Client: My target is the bacterial phenylacetate-CoA oxygenase subunit PaaJ, or possibly one domain of it: MATVEEIKVWLEDVIDPEIPVLTVMDMGVVRDVRITSDSIEVDITPTYTGCPAMDEISENIVKRLNSEGFSKVHVKEVLTPPWTTDWLTEKGKKKLEDYGIAPPTDESADKRALFNKQPVVRCPQCKSENTIRVSQFGSTACKALYQCNDCKEPFDYFKCL

My starting design is a 69-residue minibinder: QSERVRRRYLRLFREQRRESRRFYRYYYGSSDYFDSLFGGYNDDNFYEGYRELLKFNEREHRRVFRRLQ

In silico complex, binder last:
């Protein structure tokens, strides 16, 4: 019988199909892992409501645990509390930046809302803060498209709604 | 510099088109219409496709979020 810790290590192999450089563990979408006498239960939380990747993530979690010999795997989507950028791991943030996606800032959303200002987004290529938002939404609600005014690189900024 | 930036935009277009196609299929049950709009863009004309894709995504994400609120 596996431990919860072993299951979490195996889940580090499951990529996020919206951001394949990251795993479901890097992203913090896996919220809980429980073992009952005859099943494994995994709670996942989407980065935004209606995320189309959640069905694929669920299927890939099941496949990954099936490959270790576990046939009774239940994956449940949990919507409360909602996903927050605080759940993204430091390892995940480094992977994003190395890939060319600006990771979310440490500045809290409440502070930005209070001062009615947009985040300062640093270019992952040249580290310039002289960047401009080209589109509020990319292909997903969790991304915005930016461009660096200094090096001219376009890049995604990973945000939360 | 110009070619490097062009390749980055092409990469982003391909990634964003794939993700948008998945989003569209999820909400509308089929990707056929999406494919008719965006499936024909290639390395030679992708900037046009990307401008249209950005407008499309902005409209669709706003529409979906209003329904979910």
């Amino acid at each position: 019988m596996a431990t919860v810790e072993e299951i979490k290590v195996w889940l580090e192999d499951v990529i996020d199909p919206e951001i394949p450089v990251l795993t479901v563990m890097d992203m913090g979408v896996v919220r809980d892992v429980r073992i009952t006498s005859d099943s494994i239960e995994v709670d996942i939380t989407p980065t935004y409501t209606g995320c189309p990747a959640m069905d694929e993530i669920s299927e890939n979690i099941v496949k990954r645990l099936n490959s270790e010999g576990f046939s009774k795997v239940h994956v449940k989507e949990v919507l409360t509390p909602p996903w927050t950028t605080d759940w993204l791991t430091e390892k995940g943030k480094k992977k994003l930046e190395d890939y060319g996606i600006a990771p979310p800032t440490d500045e809290s959303a409440d502070k930005r809302a209070l001062f009615n200002k947009q985040p300062v987004v640093r270019c992952p290529q040249c580290k310039s803060e002289n960047t401009i938002r080209v589109s509020q939404f990319g292909s997903t609600a969790c991304k915005a498209l930016y461009q660096c005014n200094d090096c001219k690189e376009p890049f995604d900024y990973f945000k939360c709604l | 510099q110009s070619e490097r930036v062009r390749r980055r935009y092409l990469r982003l277009f391909r990634e964003q088109r794939r993700e948008s196609r998945r989003f569209y299929r999820y909400y509308y049950g089929s990707s056929d219409y999406f494919d008719s709009l965006f499936g024909g863009y290639n390395d030679d004309n992708f900037y046009e496709g990307y401008r249209e894709l950005l407008k499309f995504n902005e409209r669709e994400h706003r529409r979906v979020f209003r329904r979910l609120q």

How does it sit on the target?

Consultant: All the structures and binding effects here are computed, and none is measured. The binder's first helix makes most of the contacts. Its R4 and R8 form salt bridges with target E153, its Y9 and L12 rest on target P154, and its R11 and E15 hydrogen-bond to target Y99. Farther along, binder R22 pairs with target E56, while binder F23 and Y26 cover target P52. From the third helix, Y50 and L54 meet target L145, and H61 lies against the target loop running from F137 to A141.

This design is our template, which changes only when a variant improves on it.

Client: What do the binder replacements R8Y and Y27T do?

Consultant: Predicted binding is sharply reduced. R8 pairs with target E153, and Y27 hydrogen-bonds to the backbone of target G50. The variant cannot be placed reliably, but tyrosine lacks arginine's charge, and threonine probably lacks tyrosine's reach.

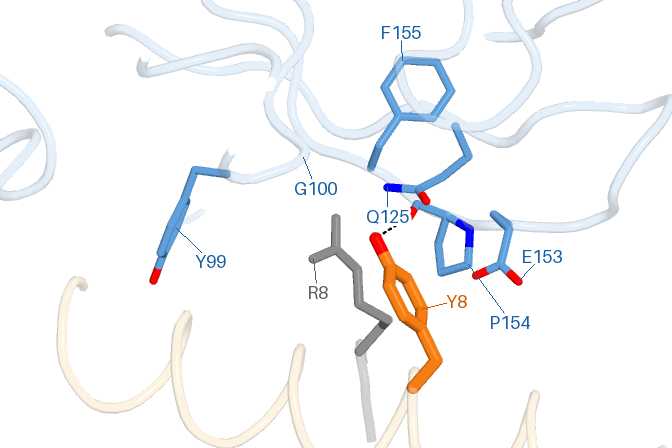
R8Y is shown near target E153 and P154, with the old side chain gray, the new one orange and target residues blue. Here and below, any dashes link polar atoms that lie close in one sampled model; the discussion ignores those that don't recur across predictions.

Client: What about Y26F with L68Y?

Consultant: The modelled interaction gets weaker. In the template, Y26 touches target P52 and L68 touches target T49. One loses a hydroxyl and the other grows, but with an uncertain pose, the cause stays open.

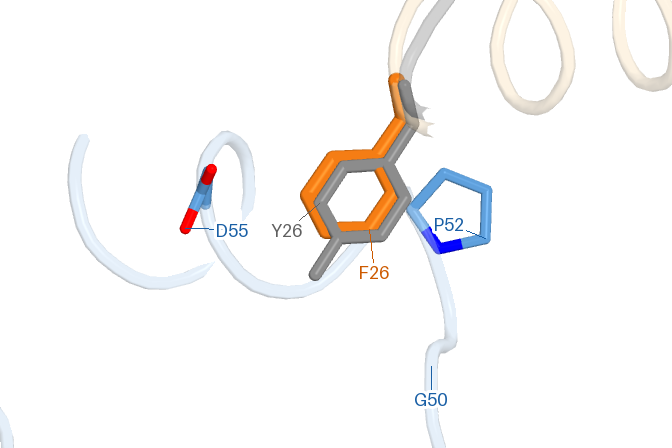
Y26F is laid onto the template's pose beside target G50, P52 and D55.

Client: And R4K, L54P and R62I?

Consultant: These are predicted to be very harmful, and no dependable pose emerges. Lysine keeps the charge that R4 offers target E153, and R62 only grazes the target. I suspect the proline, which could distort the third helix where L54 meets target L145.

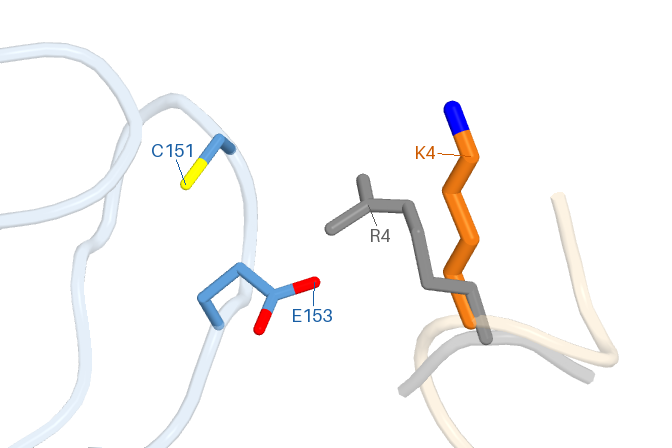
R4K is overlaid on the template's pose near target C151 and E153.

Client: How do R4N, V5Y and N57Y fare?

Consultant: Predicted binding falls steeply. Asparagine cannot reproduce R4's salt bridge to target E153, and tyrosine may crowd the spot where V5 touches target K152. N57 has little contact to lose. This is inference, since the variant's placement is unresolved.

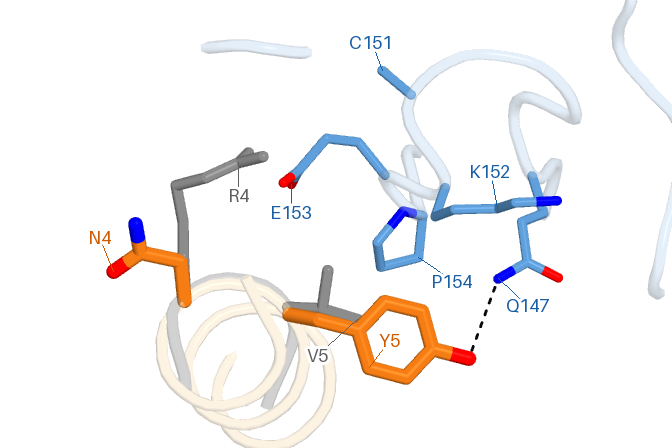
V5Y and R4N are shown with target K152, E153 and P154.

Client: What happens with Y9Q and R11V?

Consultant: Predicted binding is essentially unchanged, so the template stays. Q9 still rests on target P154 but drops the hydrogen bond to target Q147, and V11 gives up the bond to target Y99's backbone. Both bonds seem dispensable here, though a new one from binder R4 to target C151's backbone may compensate.

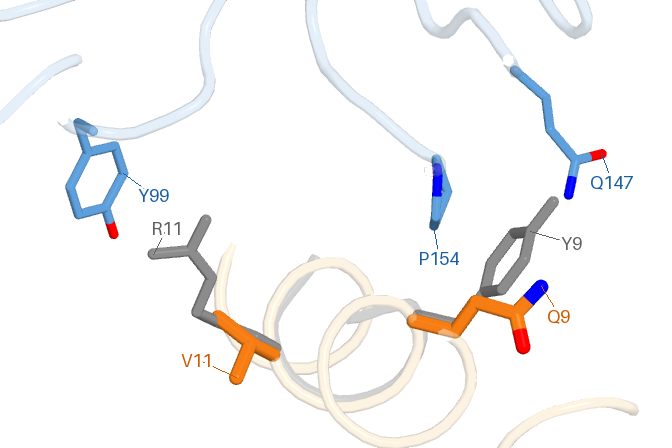
Y9Q and R11V appear with target Y99, Q147 and P154.

Client: And Q16E, L54K and E58Y?

Consultant: The modelled interaction weakens, leaving the pose in doubt. Q16 lies against target S139 and L54 against target L145, and charges may be costly in such packed positions. E58 hardly reaches the target, so its replacement is difficult to judge.

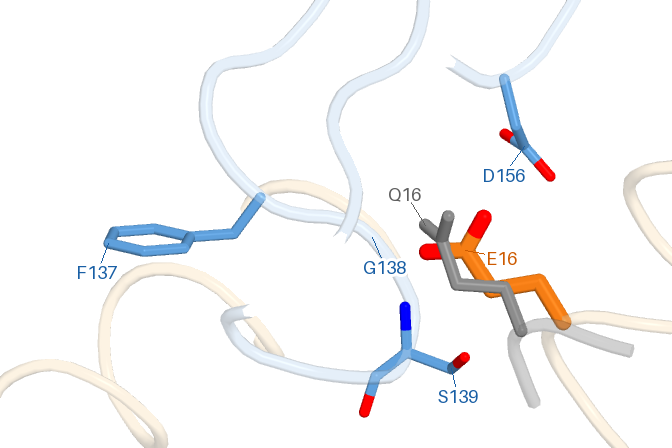
Q16E is shown near target G138, S139 and D156.

Client: What about V5I, E15D and H61F?

Consultant: Predicted binding is greatly improved, and all three replacements enter the template. I5 keeps valine's contact with target K152 and also reaches target P154. The shorter D15 preserves the hydrogen bond to target Y99. F61 surrenders histidine's backbone hydrogen bonds but covers target A141 as well as F137 and T140, while binder Q16 picks up a bond to target G138's backbone. Added nonpolar packing plausibly explains the gain, though no replacement is isolated.

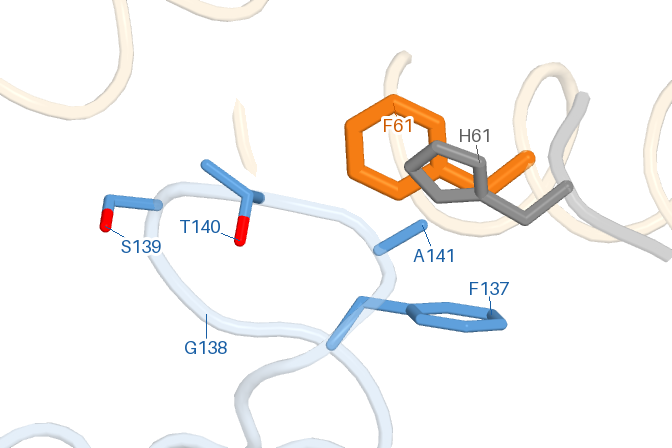
H61F is shown against the target loop from F137 to A141.

Client: What do L12D, R18K and F65D do?

Consultant: They make the modelled interaction much weaker, with no trustworthy pose. L12 sits on target L145 and P154, a nonpolar patch likely to disfavor aspartate. In this template, R18 only brushes the target and F65 has no consistent contact.

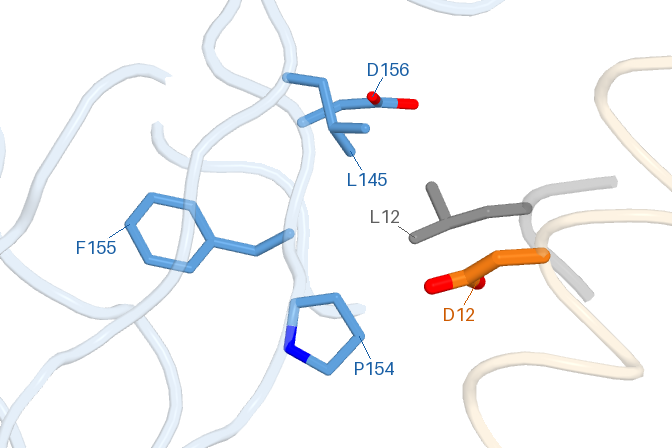
L12D appears among target L145, P154, F155 and D156.

Client: And R11E with Y26F?

Consultant: The pair is predicted to be very harmful. F26 still covers target P52, but E11 loses arginine's contacts with target Y99, and binder D15 loses its bond there too. Since valine at position 11 is tolerated in an earlier variant, an acid one turn from D15 may be the trouble. The missing Y26 hydroxyl could also matter.

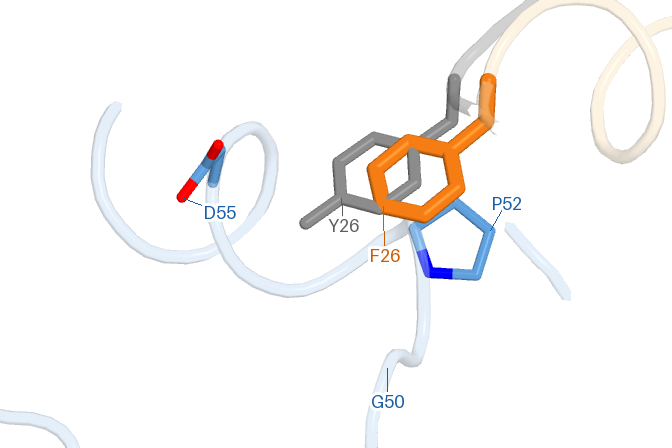
Y26F is shown beside target G50, P52 and D55.

Client: How about R22W, F23H and Y50V?

Consultant: Predicted binding is reduced. W22 spreads over target P17, P52 and A53, but trades the salt bridge with target E56 for a hydrogen bond. H23 adds a bond to target E18, while V50 falls away from target L145. The new contacts apparently fail to repay the losses.

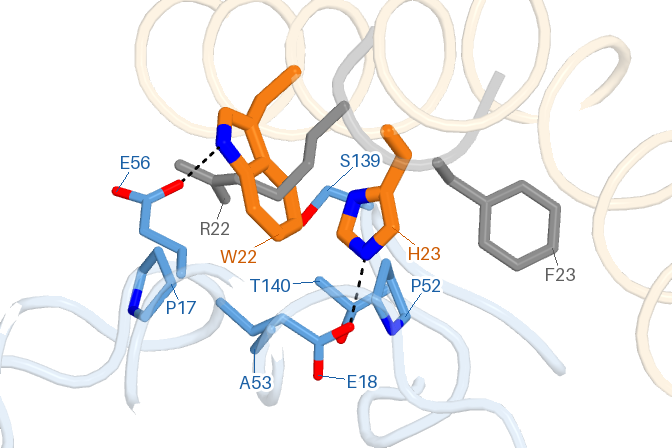
R22W and F23H appear with target P17, E18, P52 and E56.

Client: What about R8P, D15V and R22Q?

Consultant: The modelled interaction gets far weaker, and the binder shifts. P8 loses the salt bridge to target E153, V15 the hydrogen bond to target Y99, and Q22 the salt bridge to target E56. Binder R4's salt bridge goes too, and proline may also disturb the helix.

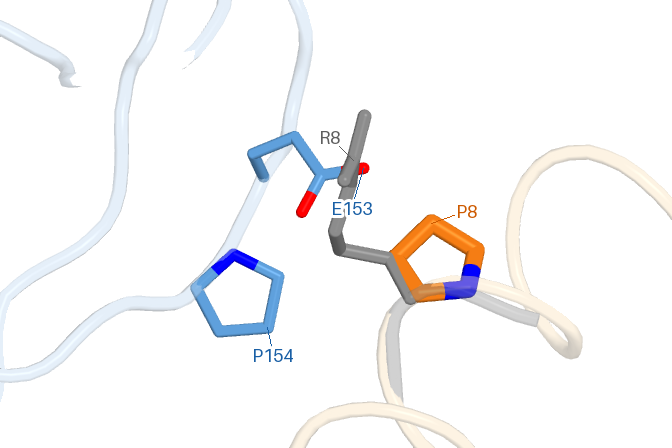
R8P is shown near target E153 and P154, with the old binder laid onto the new pose.

Client: And Y9G, Q16L and L54I?

Consultant: They are predicted to be harmful. I54 keeps touching target L145, and L16 stays on target S139 without glutamine's backbone bond. G9, however, nearly leaves target P154, which the tolerated Q9 still covers. That gap, or glycine's flexibility in a helix, may be responsible.

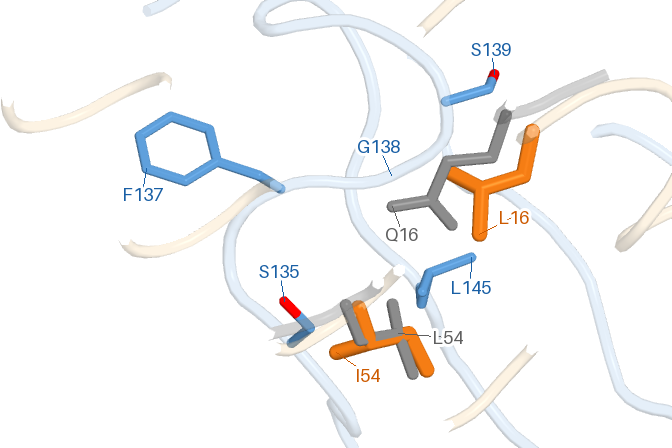
Q16L and L54I appear with target G138, S139 and L145.

Client: What happens with L12H and R22E?

Consultant: Predicted binding drops sharply. H12 holds on to target P154 but loses target L145. E22 loses arginine's contacts with target P17 and E56, as one might expect when an acid faces another acid.

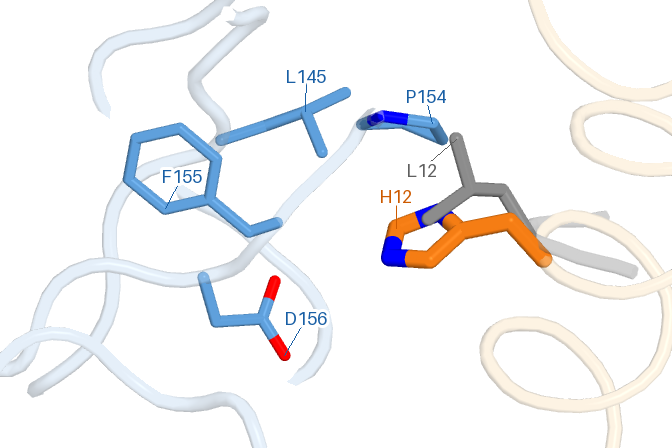
L12H is shown near target L145 and P154, with the old binder overlaid on the new pose.

Client: And R8Y with L12N?

Consultant: Here the modelled interaction is much weaker, and the placement is unreliable. The variant removes both a positive charge beside target E153 and the leucine on target L145 and P154, probably undermining neighboring anchors.

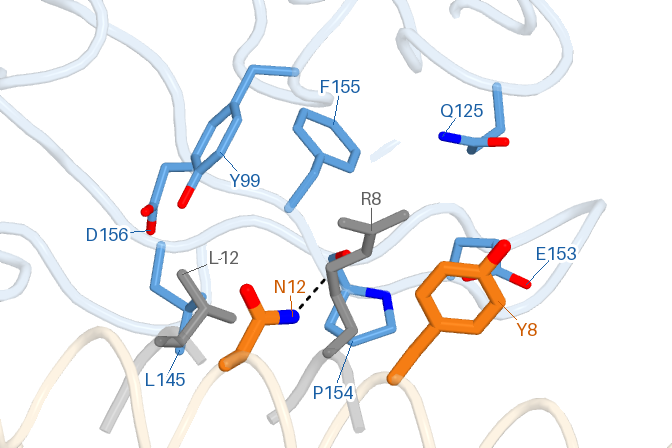
R8Y and L12N appear with target L145, E153 and P154.

Client: How do N57Y, E58L and R62E fare?

Consultant: Predicted binding is reduced. Y57 gains contacts with target F137 and S139, L58 has no lasting contact, and E62 touches target F137 instead of bonding to target Q136. Meanwhile, binder F61 loses its packing on the loop, suggesting that the new arrangement displaces a more useful contact.

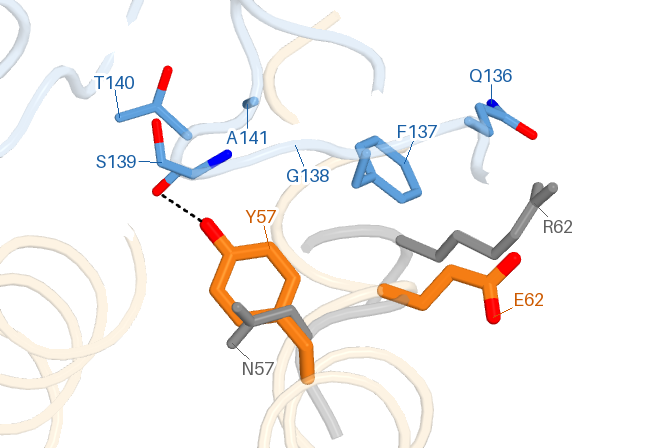
N57Y and R62E are shown along target Q136 to A141.

Client: What about Q16I with E19N?

Consultant: The modelled interaction gets stronger, and both join the template. I16 stays on target S139 but gives up the bond to target G138's backbone, which binder N57 now supplies. N19 keeps touching target E18 and T140 and adds a hydrogen bond to the former's backbone. Removing a negative charge beside that glutamate may help, though the two replacements' effects cannot be separated.

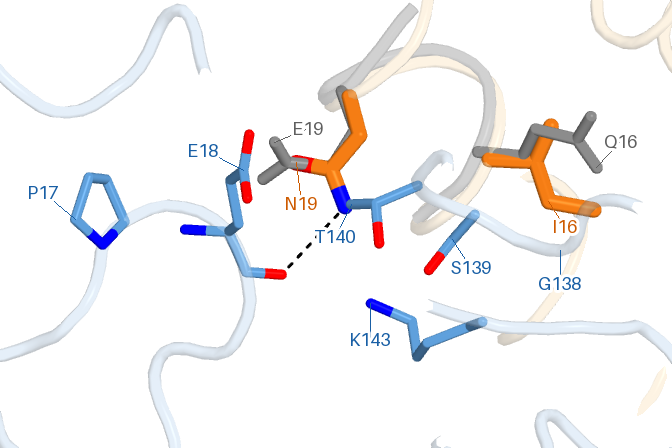
E19N and Q16I appear with target E18, G138, S139 and T140.

Client: And I5A, R22E and F61V?

Consultant: That combination is predicted to be very harmful, and it yields no convincing pose. It shrinks the side chains resting on target K152 and the F137 loop, and reverses the charge facing target E56. Any of these could contribute.

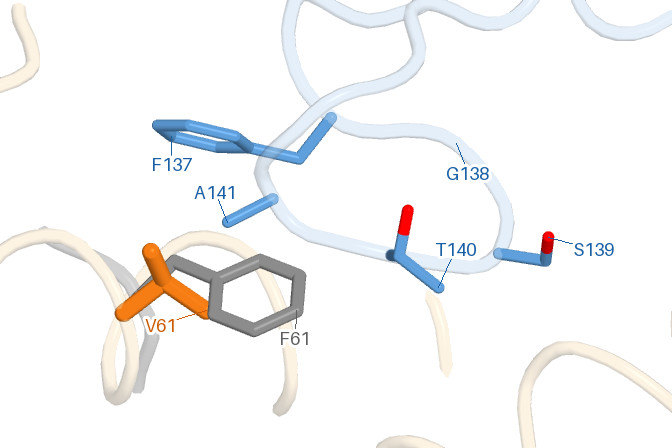
F61V is shown beside target F137, T140 and A141.

Client: Which design is best overall?

Consultant: The one carrying V5I, E15D, Q16I, E19N and H61F, which has a confidently modelled interface and far better predicted binding than the start: QSERIRRRYLRLFRDIRRNSRRFYRYYYGSSDYFDSLFGGYNDDNFYEGYRELLKFNEREFRRVFRRLQ

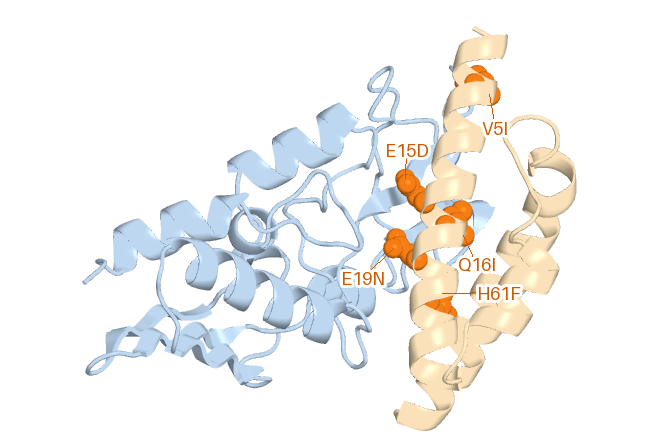
The whole complex is shown with the target pale blue, the binder pale orange and the side chains that differ from the start as orange spheres.

Client: So what does this target want from a binder?

Consultant: The predictions favor positive charges facing its acids, with binder R4 and R8 at target E153 and binder R22 at target E56. They also favor nonpolar packing: isoleucine at binder position 5, leucine at 12 over target L145 and P154, aromatic rings at 23 and 26 over target P52, and phenylalanine at 61 on the target's F137 loop. In the middle of the first helix, they favor a hydrogen bond from position 15 to target Y99, and isoleucine at 16 together with neutral asparagine at 19.

They disfavor acids at binder positions 11 and 22, polar residues at 12, loss of the salt bridges, proline or glycine within the contacting helices, and changes that dislodge F61. Because every variant combines replacements, these preferences are firmer for the combinations than for any single position.